# Nanobody variants against a Gillisia STAS/SEC14 domain protein

The target is a STAS/SEC14 domain-containing protein from Gillisia, and the sequence used may be one domain of it. The site comprises a strand rich in phenylalanine, the helices on either side and the C-terminal tail.

Target sequence: MIEKITEFYRMEFYDSYVIIEANANIVVNSAIAEKTIQTILDQFNGKKFVLISNRTSNYTLKLDAYSPGILKKVKGIAIVSKNEEVRKNAILEQEKFDSSFAFFENLDDAKHWAENFFVSY

Starting nanobody (VHH, 120 residues): DVQLVESGGGLVQAGGSLRLSCAASGFTFSWYDMYWGRQAPGKGREWVSGIGAKNGNHAYASSVKGRFTISRDNAKNTLYLQMNNLKPEDTALYYCARFEQVVYVAQYYWGQGTQVTVSS

Backbone model:
Amino acid sequence: MIEKITEFYRMEFYDSYVIIEANANIVVNSAIAEKTIQTILDQFNGKKFVLISNRTSNYTLKLDAYSPGILKKVKGIAIVSKNEEVRKNAILEQEKFDSSFAFFENLDDAKHWAENFFVSY
Amino acid sequence: DVQLVESGGGLVQAGGSLRLSCAASGFTFSWYDMYWGRQAPGKGREWVSGIGAKNGNHAYASSVKGRFTISRDNAKNTLYLQMNNLKPEDTALYYCARFEQVVYVAQYYWGQGTQVTVSS
């Protein structure tokens, strides 16, 4: 696990997934989202991955502002929150993506989902 | 009334074998992918193995591949984990789980776990 902390985010990188937590009271605009996406793409260096957005604060991570490169690499998206409004908003926005999508109330469950995502059956 | 009840854990010496069982009730077992996870003392829960609902496709974490075999018996509503060549680092509480996703909302239903202790 590799951790990266910025003014806007805390990120935990694993072999095939990343957990992102935005700092409290941050409004994630498209410029912040694009910079975050590029950091993630650089870390995975061409490998496919799952994105876990752990929403511990009241914010919305907009994943519809992305580069073509992330479309090829993000194969699953998990949103983690116990907040009903976060669930409703995330589900509506995530319908715009072709990636597999899941909402969890529990971070450990999202991690298990991600750990199993690329395993050949 | 979803229930998952694990059994078959115990104390075993390194190099030994155990077979874990998970009895499922309260749902149609054959419709769901099933999983084993484990939690060692002082650590987070980790994924161990998974098996598909119908055709028995299965996969393993790299740390157990070649030593553990997941299987299911849909007629008996039972999930199994055959653990061979056990090592002290396999010591953990082992849980079975059902994954469920309705449209986008997902969750795991975990059992209470069965303890496996491997002595060196």

Every structure and binding outcome here comes from computation, and none is measured. Residues are numbered sequentially along each chain, without an antibody numbering scheme.

In the starting design, the binder's CDR3 runs along target strand F101 to F104 and reaches both helices. Its CDR2 and framework W47 sit toward the target's tail, V119 to Y121. Each step changes the running best, which is initially this design.

## Step 1: Y35N

The Y35N variant's predicted binding roughly parallels that of the running best. In CDR1, Y35 lies against target N116 and hydrogen-bonds to it, whereas the shorter asparagine only grazes target H112, N116 and Y121. The tyrosine's contacts therefore seem to contribute little. With no gain, the starting design stays.

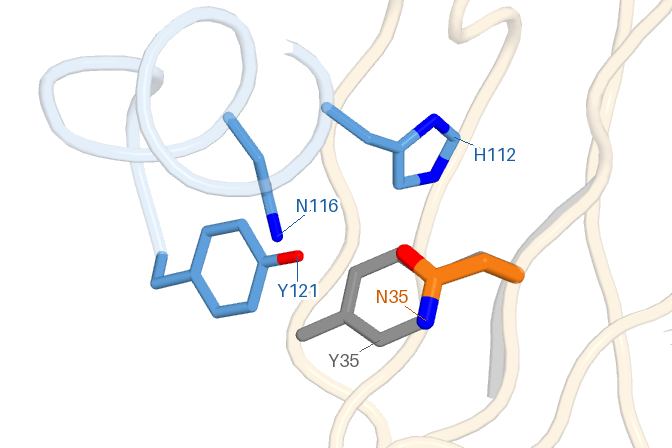
Y35N beside target H112, N116 and Y121, with the old side chain in gray, the new one in orange and target residues in blue. These views use one predicted model apiece and draw its polar contacts as dashes; the description keeps to bonds found in a majority of the models.

## Step 2: Q107L/Y108L

The predicted effect of Q107L/Y108L is to weaken binding greatly. In CDR3, Q107 hardly meets the target, but Y108 rests against target F104, D109, H112 and W113 and hydrogen-bonds with D109 and the W113 backbone. The variant cannot be placed reliably. Losing the aromatic ring and hydroxyl at 108 is the likelier cause, though the changes are not separated. Neither is kept.

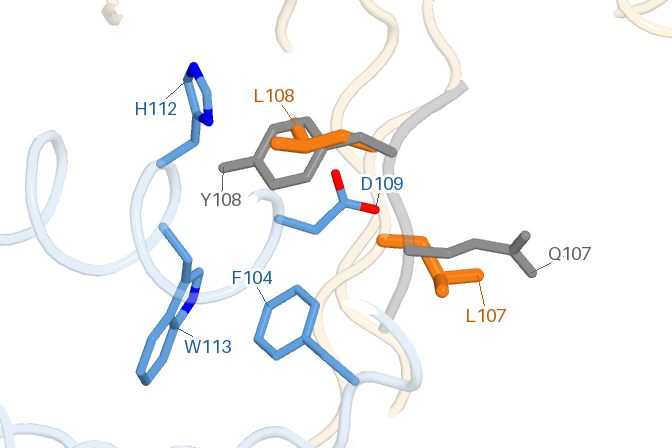
Q107L/Y108L laid onto the earlier design's pose, with target F104, D109, H112 and W113.

## Step 3: H58T/Y104K

Per the model, H58T/Y104K probably lowers affinity by a wide margin. H58 in CDR2 only brushes the target's tail. Y104 in CDR3 lies against target I91 and F101, and its backbone pairs with that of target F103. No dependable complex emerges for the variant. A charged lysine plausibly suits that hydrophobic patch poorly, but this pair alone cannot assign the blame. The starting design remains the running best.

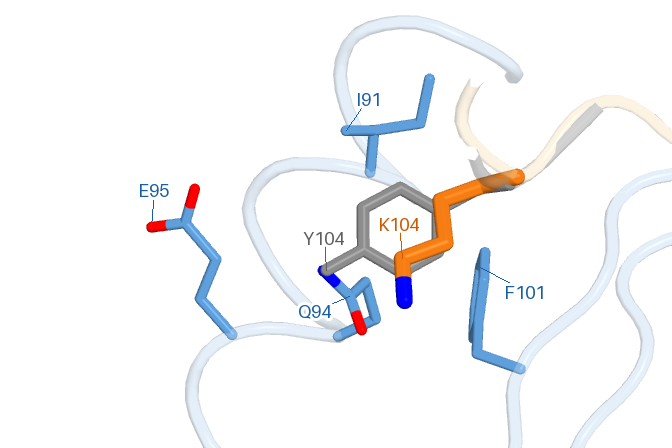
Y104K with target I91, Q94, E95 and F101.

## Step 4: Y35K/N57Y

Against the running best, Y35K/N57Y is computed to bind far worse. Beforehand, binder Y35 meets target N116, and N57 in CDR2 rests on target Y121; afterward the binding mode is uncertain. Since asparagine is tolerated at 35, simply losing the tyrosine is an unlikely explanation. The new charge, the added bulk at 57 or both may be responsible, and both are dropped.

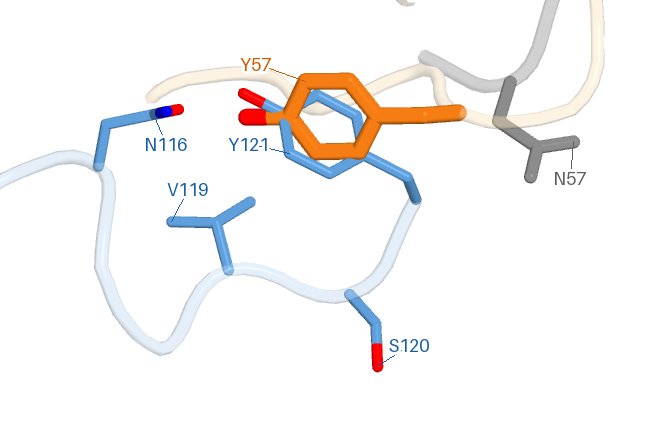
N57Y overlaid on the earlier design's pose, near target N116, V119, S120 and Y121.

## Step 5: G50I/N57M

G50I/N57M yields a binder expected to grip the target far less firmly than the running best. Both CDR2 positions face target Y121, which G50 skims and N57 lies against. The model finds no convincing placement for the variant. Isoleucine may crowd the space that glycine leaves, and methionine removes a polar amide beside the target's tail. The pair is set aside.

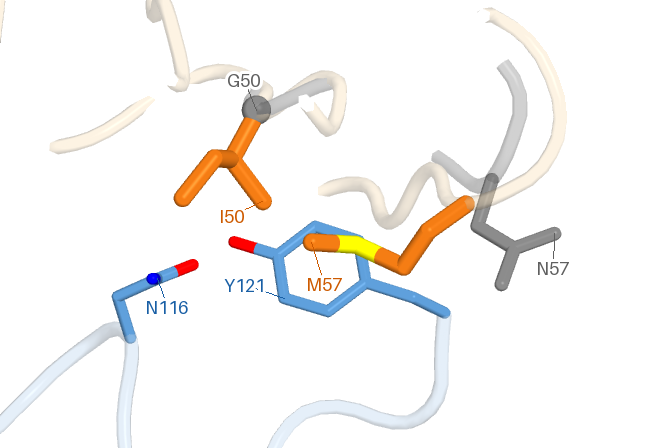
G50I/N57M laid onto the earlier design's pose, with target N116 and Y121.

## Step 6: H58T

The H58T variant outperforms the running best in predicted binding. Binder H58 lightly touches target S120 and Y121, while the threonine makes no consistent contact, so the contacts do not explain the gain. The result does point to Y104K as the harmful change in step 3. H58T is carried forward.

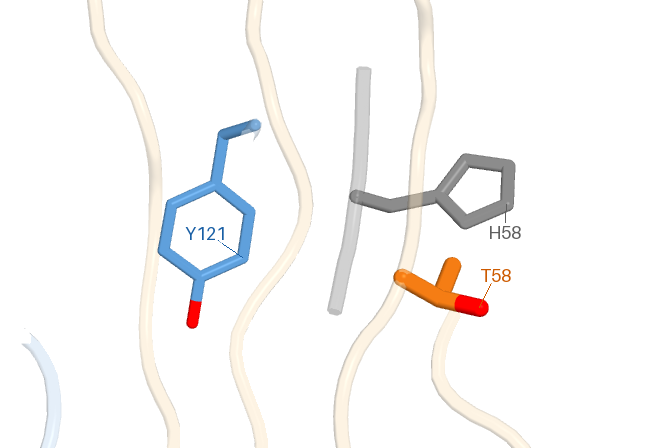
H58T near target Y121.

## Step 7: A106L

What A106L does to modelled binding is weaken it sharply. A106 in CDR3 shares a backbone hydrogen bond with target F103 and sets its methyl group against target F104. With leucine there is no reliable complex. Backbone pairing holds the chains close together, so a larger side chain probably cannot fit without prying them apart. Alanine stays.

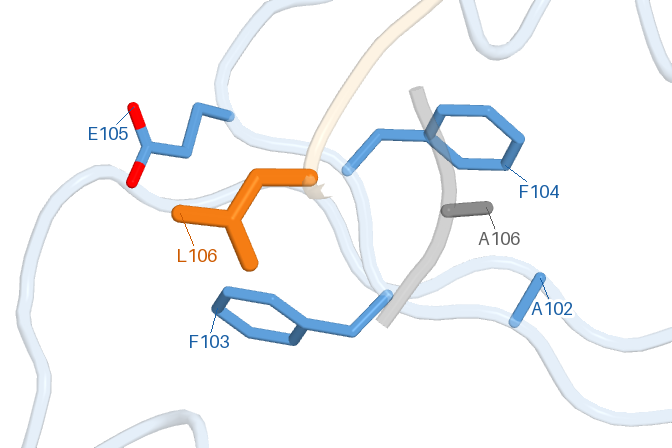
A106L overlaid on the earlier design's pose, along target A102, F103, F104 and E105.

## Step 8: Y104D

Y104D probably lowers affinity a great deal, according to the model. In the running best, binder Y104 covers target I91, Q94 and F101, hydrogen-bonds to Q94 and pairs with the F103 backbone. The aspartate variant has no trustworthy placement. A short, charged side chain would cover little of this largely nonpolar surface and be costly to bury. This single change shows that the position matters in its own right, and the tyrosine is retained.

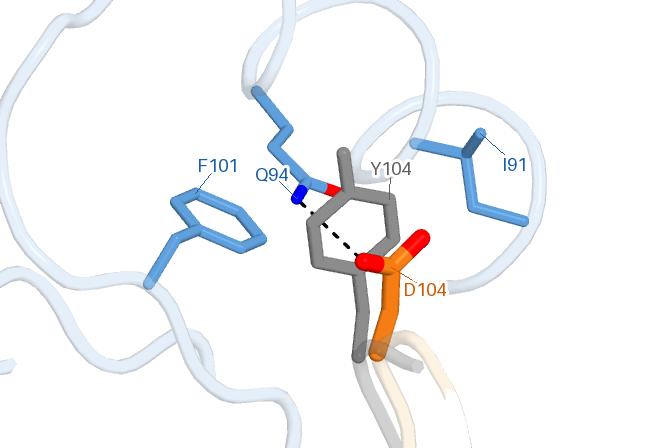
Y104D with target I91, Q94 and F101.

## Step 9: F99L/Y104K/Y108F

Compared with the running best, F99L/Y104K/Y108F is predicted to bind far worse. These CDR3 aromatics span much of the site: F99 lies on target F104 and W113, Y108 meets the same pair plus D109 and H112, and Y104 covers the patch around target I91. The variant's contacts cannot be read with confidence. Y104K is already suspect, but the other changes may add to the loss. None is kept.

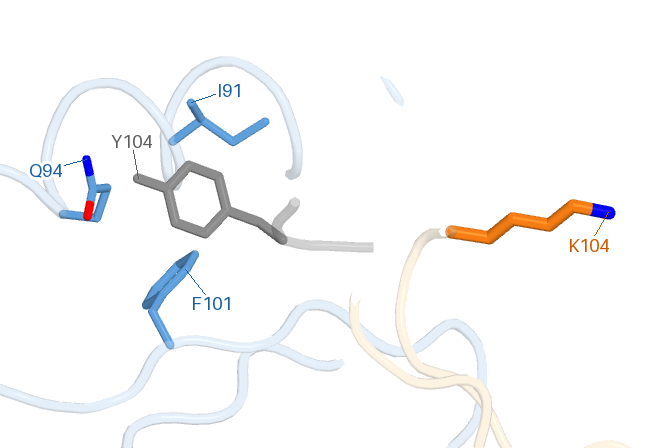
Y104K laid onto the earlier design's pose, beside target I91, Q94 and F101.

## Step 10: G52L/V105L

G52L/V105L gives a binder predicted to hold the target more firmly than the running best. In CDR2, L52 settles against target Y121, which glycine scarcely reaches. In CDR3, L105 makes fuller contact than valine with target R87 and F103.

Some contacts disappear elsewhere: binder Y35 and W47 no longer pack with target Y121 and E115, respectively, and binder R45 loses a backbone hydrogen bond to target D108. Added nonpolar contact at both ends of the site seems to outweigh this, although neither leucine can be credited alone. Both join H58T in the running best.

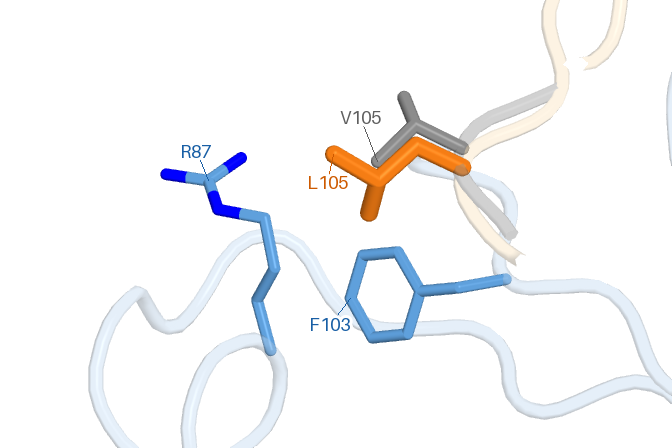
V105L with target R87 and F103.

## Step 11: A59M/Y108Q

The A59M/Y108Q variant's computed binding falls far short of the running best. A59 in CDR2 sits against target Y121, and binder Y108 lies among target F104, D109, H112 and W113, hydrogen-bonding to H112 and the W113 backbone. The variant has no well-defined binding mode. Glutamine can form hydrogen bonds but lacks the ring's broad face, and methionine may crowd the target's tail. Either could account for the loss, and both are discarded.

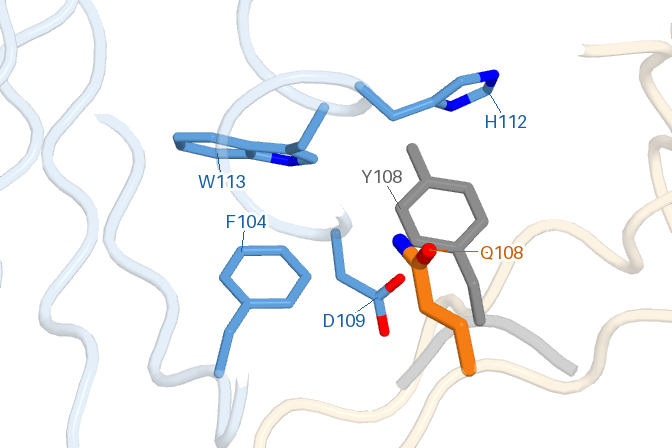
Y108Q overlaid on the earlier design's pose, among target F104, D109, H112 and W113.

## Step 12: G50M

The modelled effect of G50M is much weaker binding. Where glycine only skims target Y121, methionine presses against both N116 and Y121. The binder shifts, however: its N57 loses its packing with target Y121, and its Y104 loses contact with target A90 and a hydrogen bond to the R87 backbone. The added bulk appears to act as a wedge, gaining local contact at the expense of the wider fit, which is also consistent with step 5. Glycine stays.

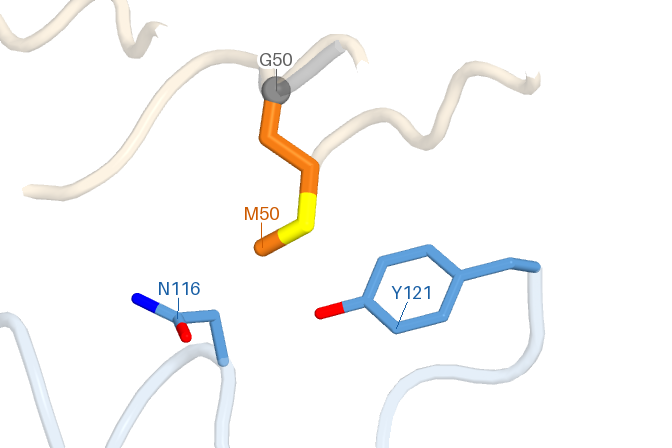
G50M with target N116 and Y121.

## Step 13: L52I/V103G/Q107S

Per the model, L52I/V103G/Q107S probably boosts affinity. Binder I52 rests on target Y121, as leucine does. In CDR3, G103 gives up valine's faint contact with target F101, and S107 grazes target F104 and D109 where glutamine grazes only F104. These small differences do not explain the gain. Smaller side chains might help the loop settle along the strand, but no change is isolated. All three are carried forward.

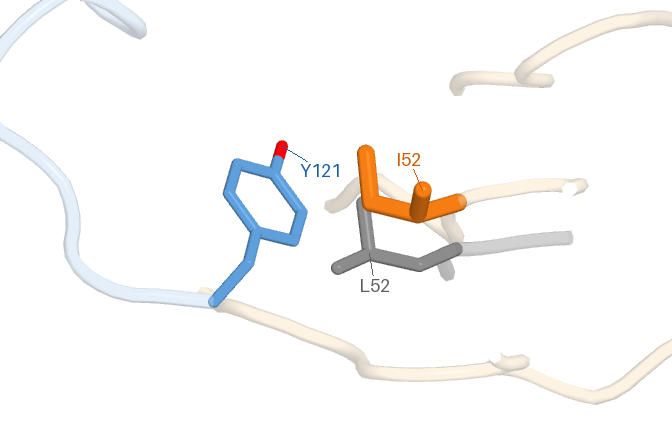
L52I beside target Y121.

## Step 14: T58Q/F99V/Y104F

Relative to the running best, T58Q/F99V/Y104F comes out far worse in predicted binding. Binder T58 is peripheral, but F99 lies on target F104 and W113. Binder Y104 contacts target A90, I91, F101 and F103 and hydrogen-bonds to the R87 backbone. The variant cannot be positioned with any certainty. Phenylalanine at 104 lacks the hydroxyl for that bond, and valine at 99 removes a ring, so the result does not prove that the hydroxyl is essential. The running best is unchanged.

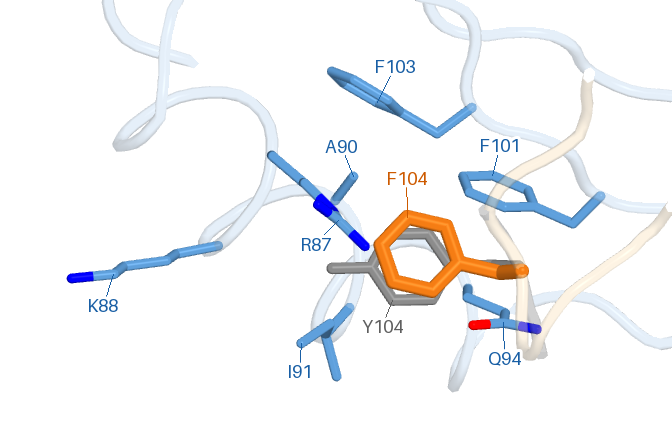
Y104F with target R87, K88, A90, I91, Q94, F101 and F103.

## Step 15: I52T/A59T/Y108F

I52T/A59T/Y108F yields a binder expected to have a far looser grip than the running best. Binder I52 and A59 both offer nonpolar surface to target Y121, while Y108 hydrogen-bonds to the backbone of target W113. No credible complex is obtained for the variant. The threonines make the surface facing the tail more polar, and phenylalanine removes the hydroxyl at 108; either effect may matter. None of the changes is kept.

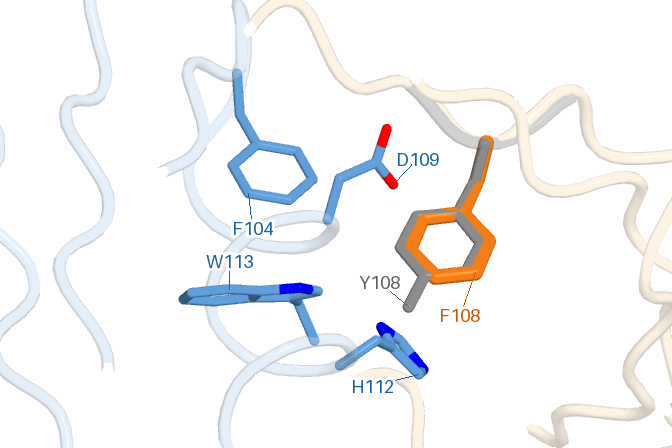
Y108F among target F104, D109, H112 and W113.

## Step 16: Q101W/Y104I

In predicted binding, Q101W/Y104I greatly underperforms the running best. Q101 in CDR3 hydrogen-bonds to the backbone of target F101, and binder Y104 bridges that strand and the helix carrying target A90 and I91. The variant's placement is unresolved. Tryptophan replaces a slim amide with a bulky ring, and isoleucine, though hydrophobic, lacks tyrosine's reach and hydroxyl. Both are plausible causes, and neither is adopted.

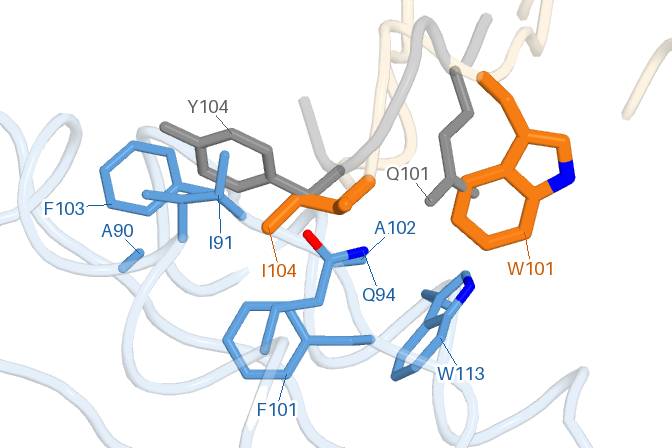
Q101W/Y104I laid onto the earlier design's pose, with target A90, I91, Q94, F101, A102, F103 and W113.

## The G52I/H58T/V103G/V105L/Q107S design

The overall best is the design from step 13. It is predicted to bind far better than the start, and its interface is modelled with confidence.

Final sequence: DVQLVESGGGLVQAGGSLRLSCAASGFTFSWYDMYWGRQAPGKGREWVSGIIAKNGNTAYASSVKGRFTISRDNAKNTLYLQMNNLKPEDTALYYCARFEQVGYLASYYWGQGTQVTVSS

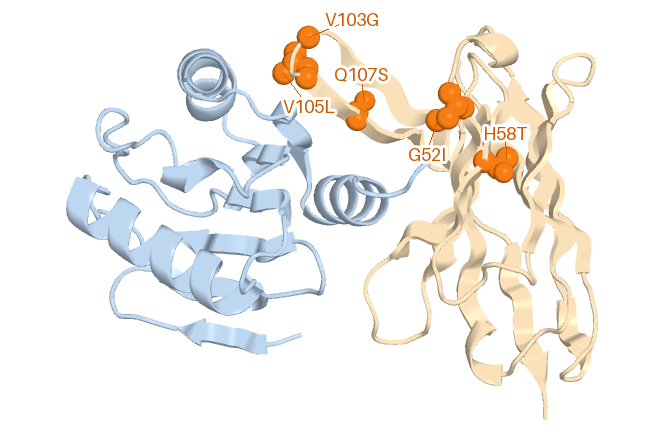
The whole final complex, with the target in pale blue, the binder in pale orange and side chains that differ from the start as orange spheres.

## What this target wants from a binder

The predictions favor a CDR3 that pairs with the target's strand and flanks it with aromatic rings. The backbones of binder Y104 and A106 bond to that of target F103, and binder Q101 bonds to the backbone of target F101. Tyrosine is favored at binder 104, over the patch around target I91, while binder F99 and Y108 cover target F104 and W113. Every variant altering one of these rings fares far worse, although 99 and 108, like 101, are only changed in combination.

Around this core, the predictions favor medium-sized aliphatic side chains, with isoleucine or leucine at binder 52 against target Y121 and leucine at binder 105 against target R87 and F103. Threonine is preferred to histidine at binder 58, and small residues at 103 and 107 fit the best design. Framework W47 and W110 contact the helix around target H112, but replacements for them are untested.

The clearest things to avoid are bulk at binder G50 and A106 and charge at binder Y104. Extra contact appears to help predicted binding only where there is room for it without displacing CDR3.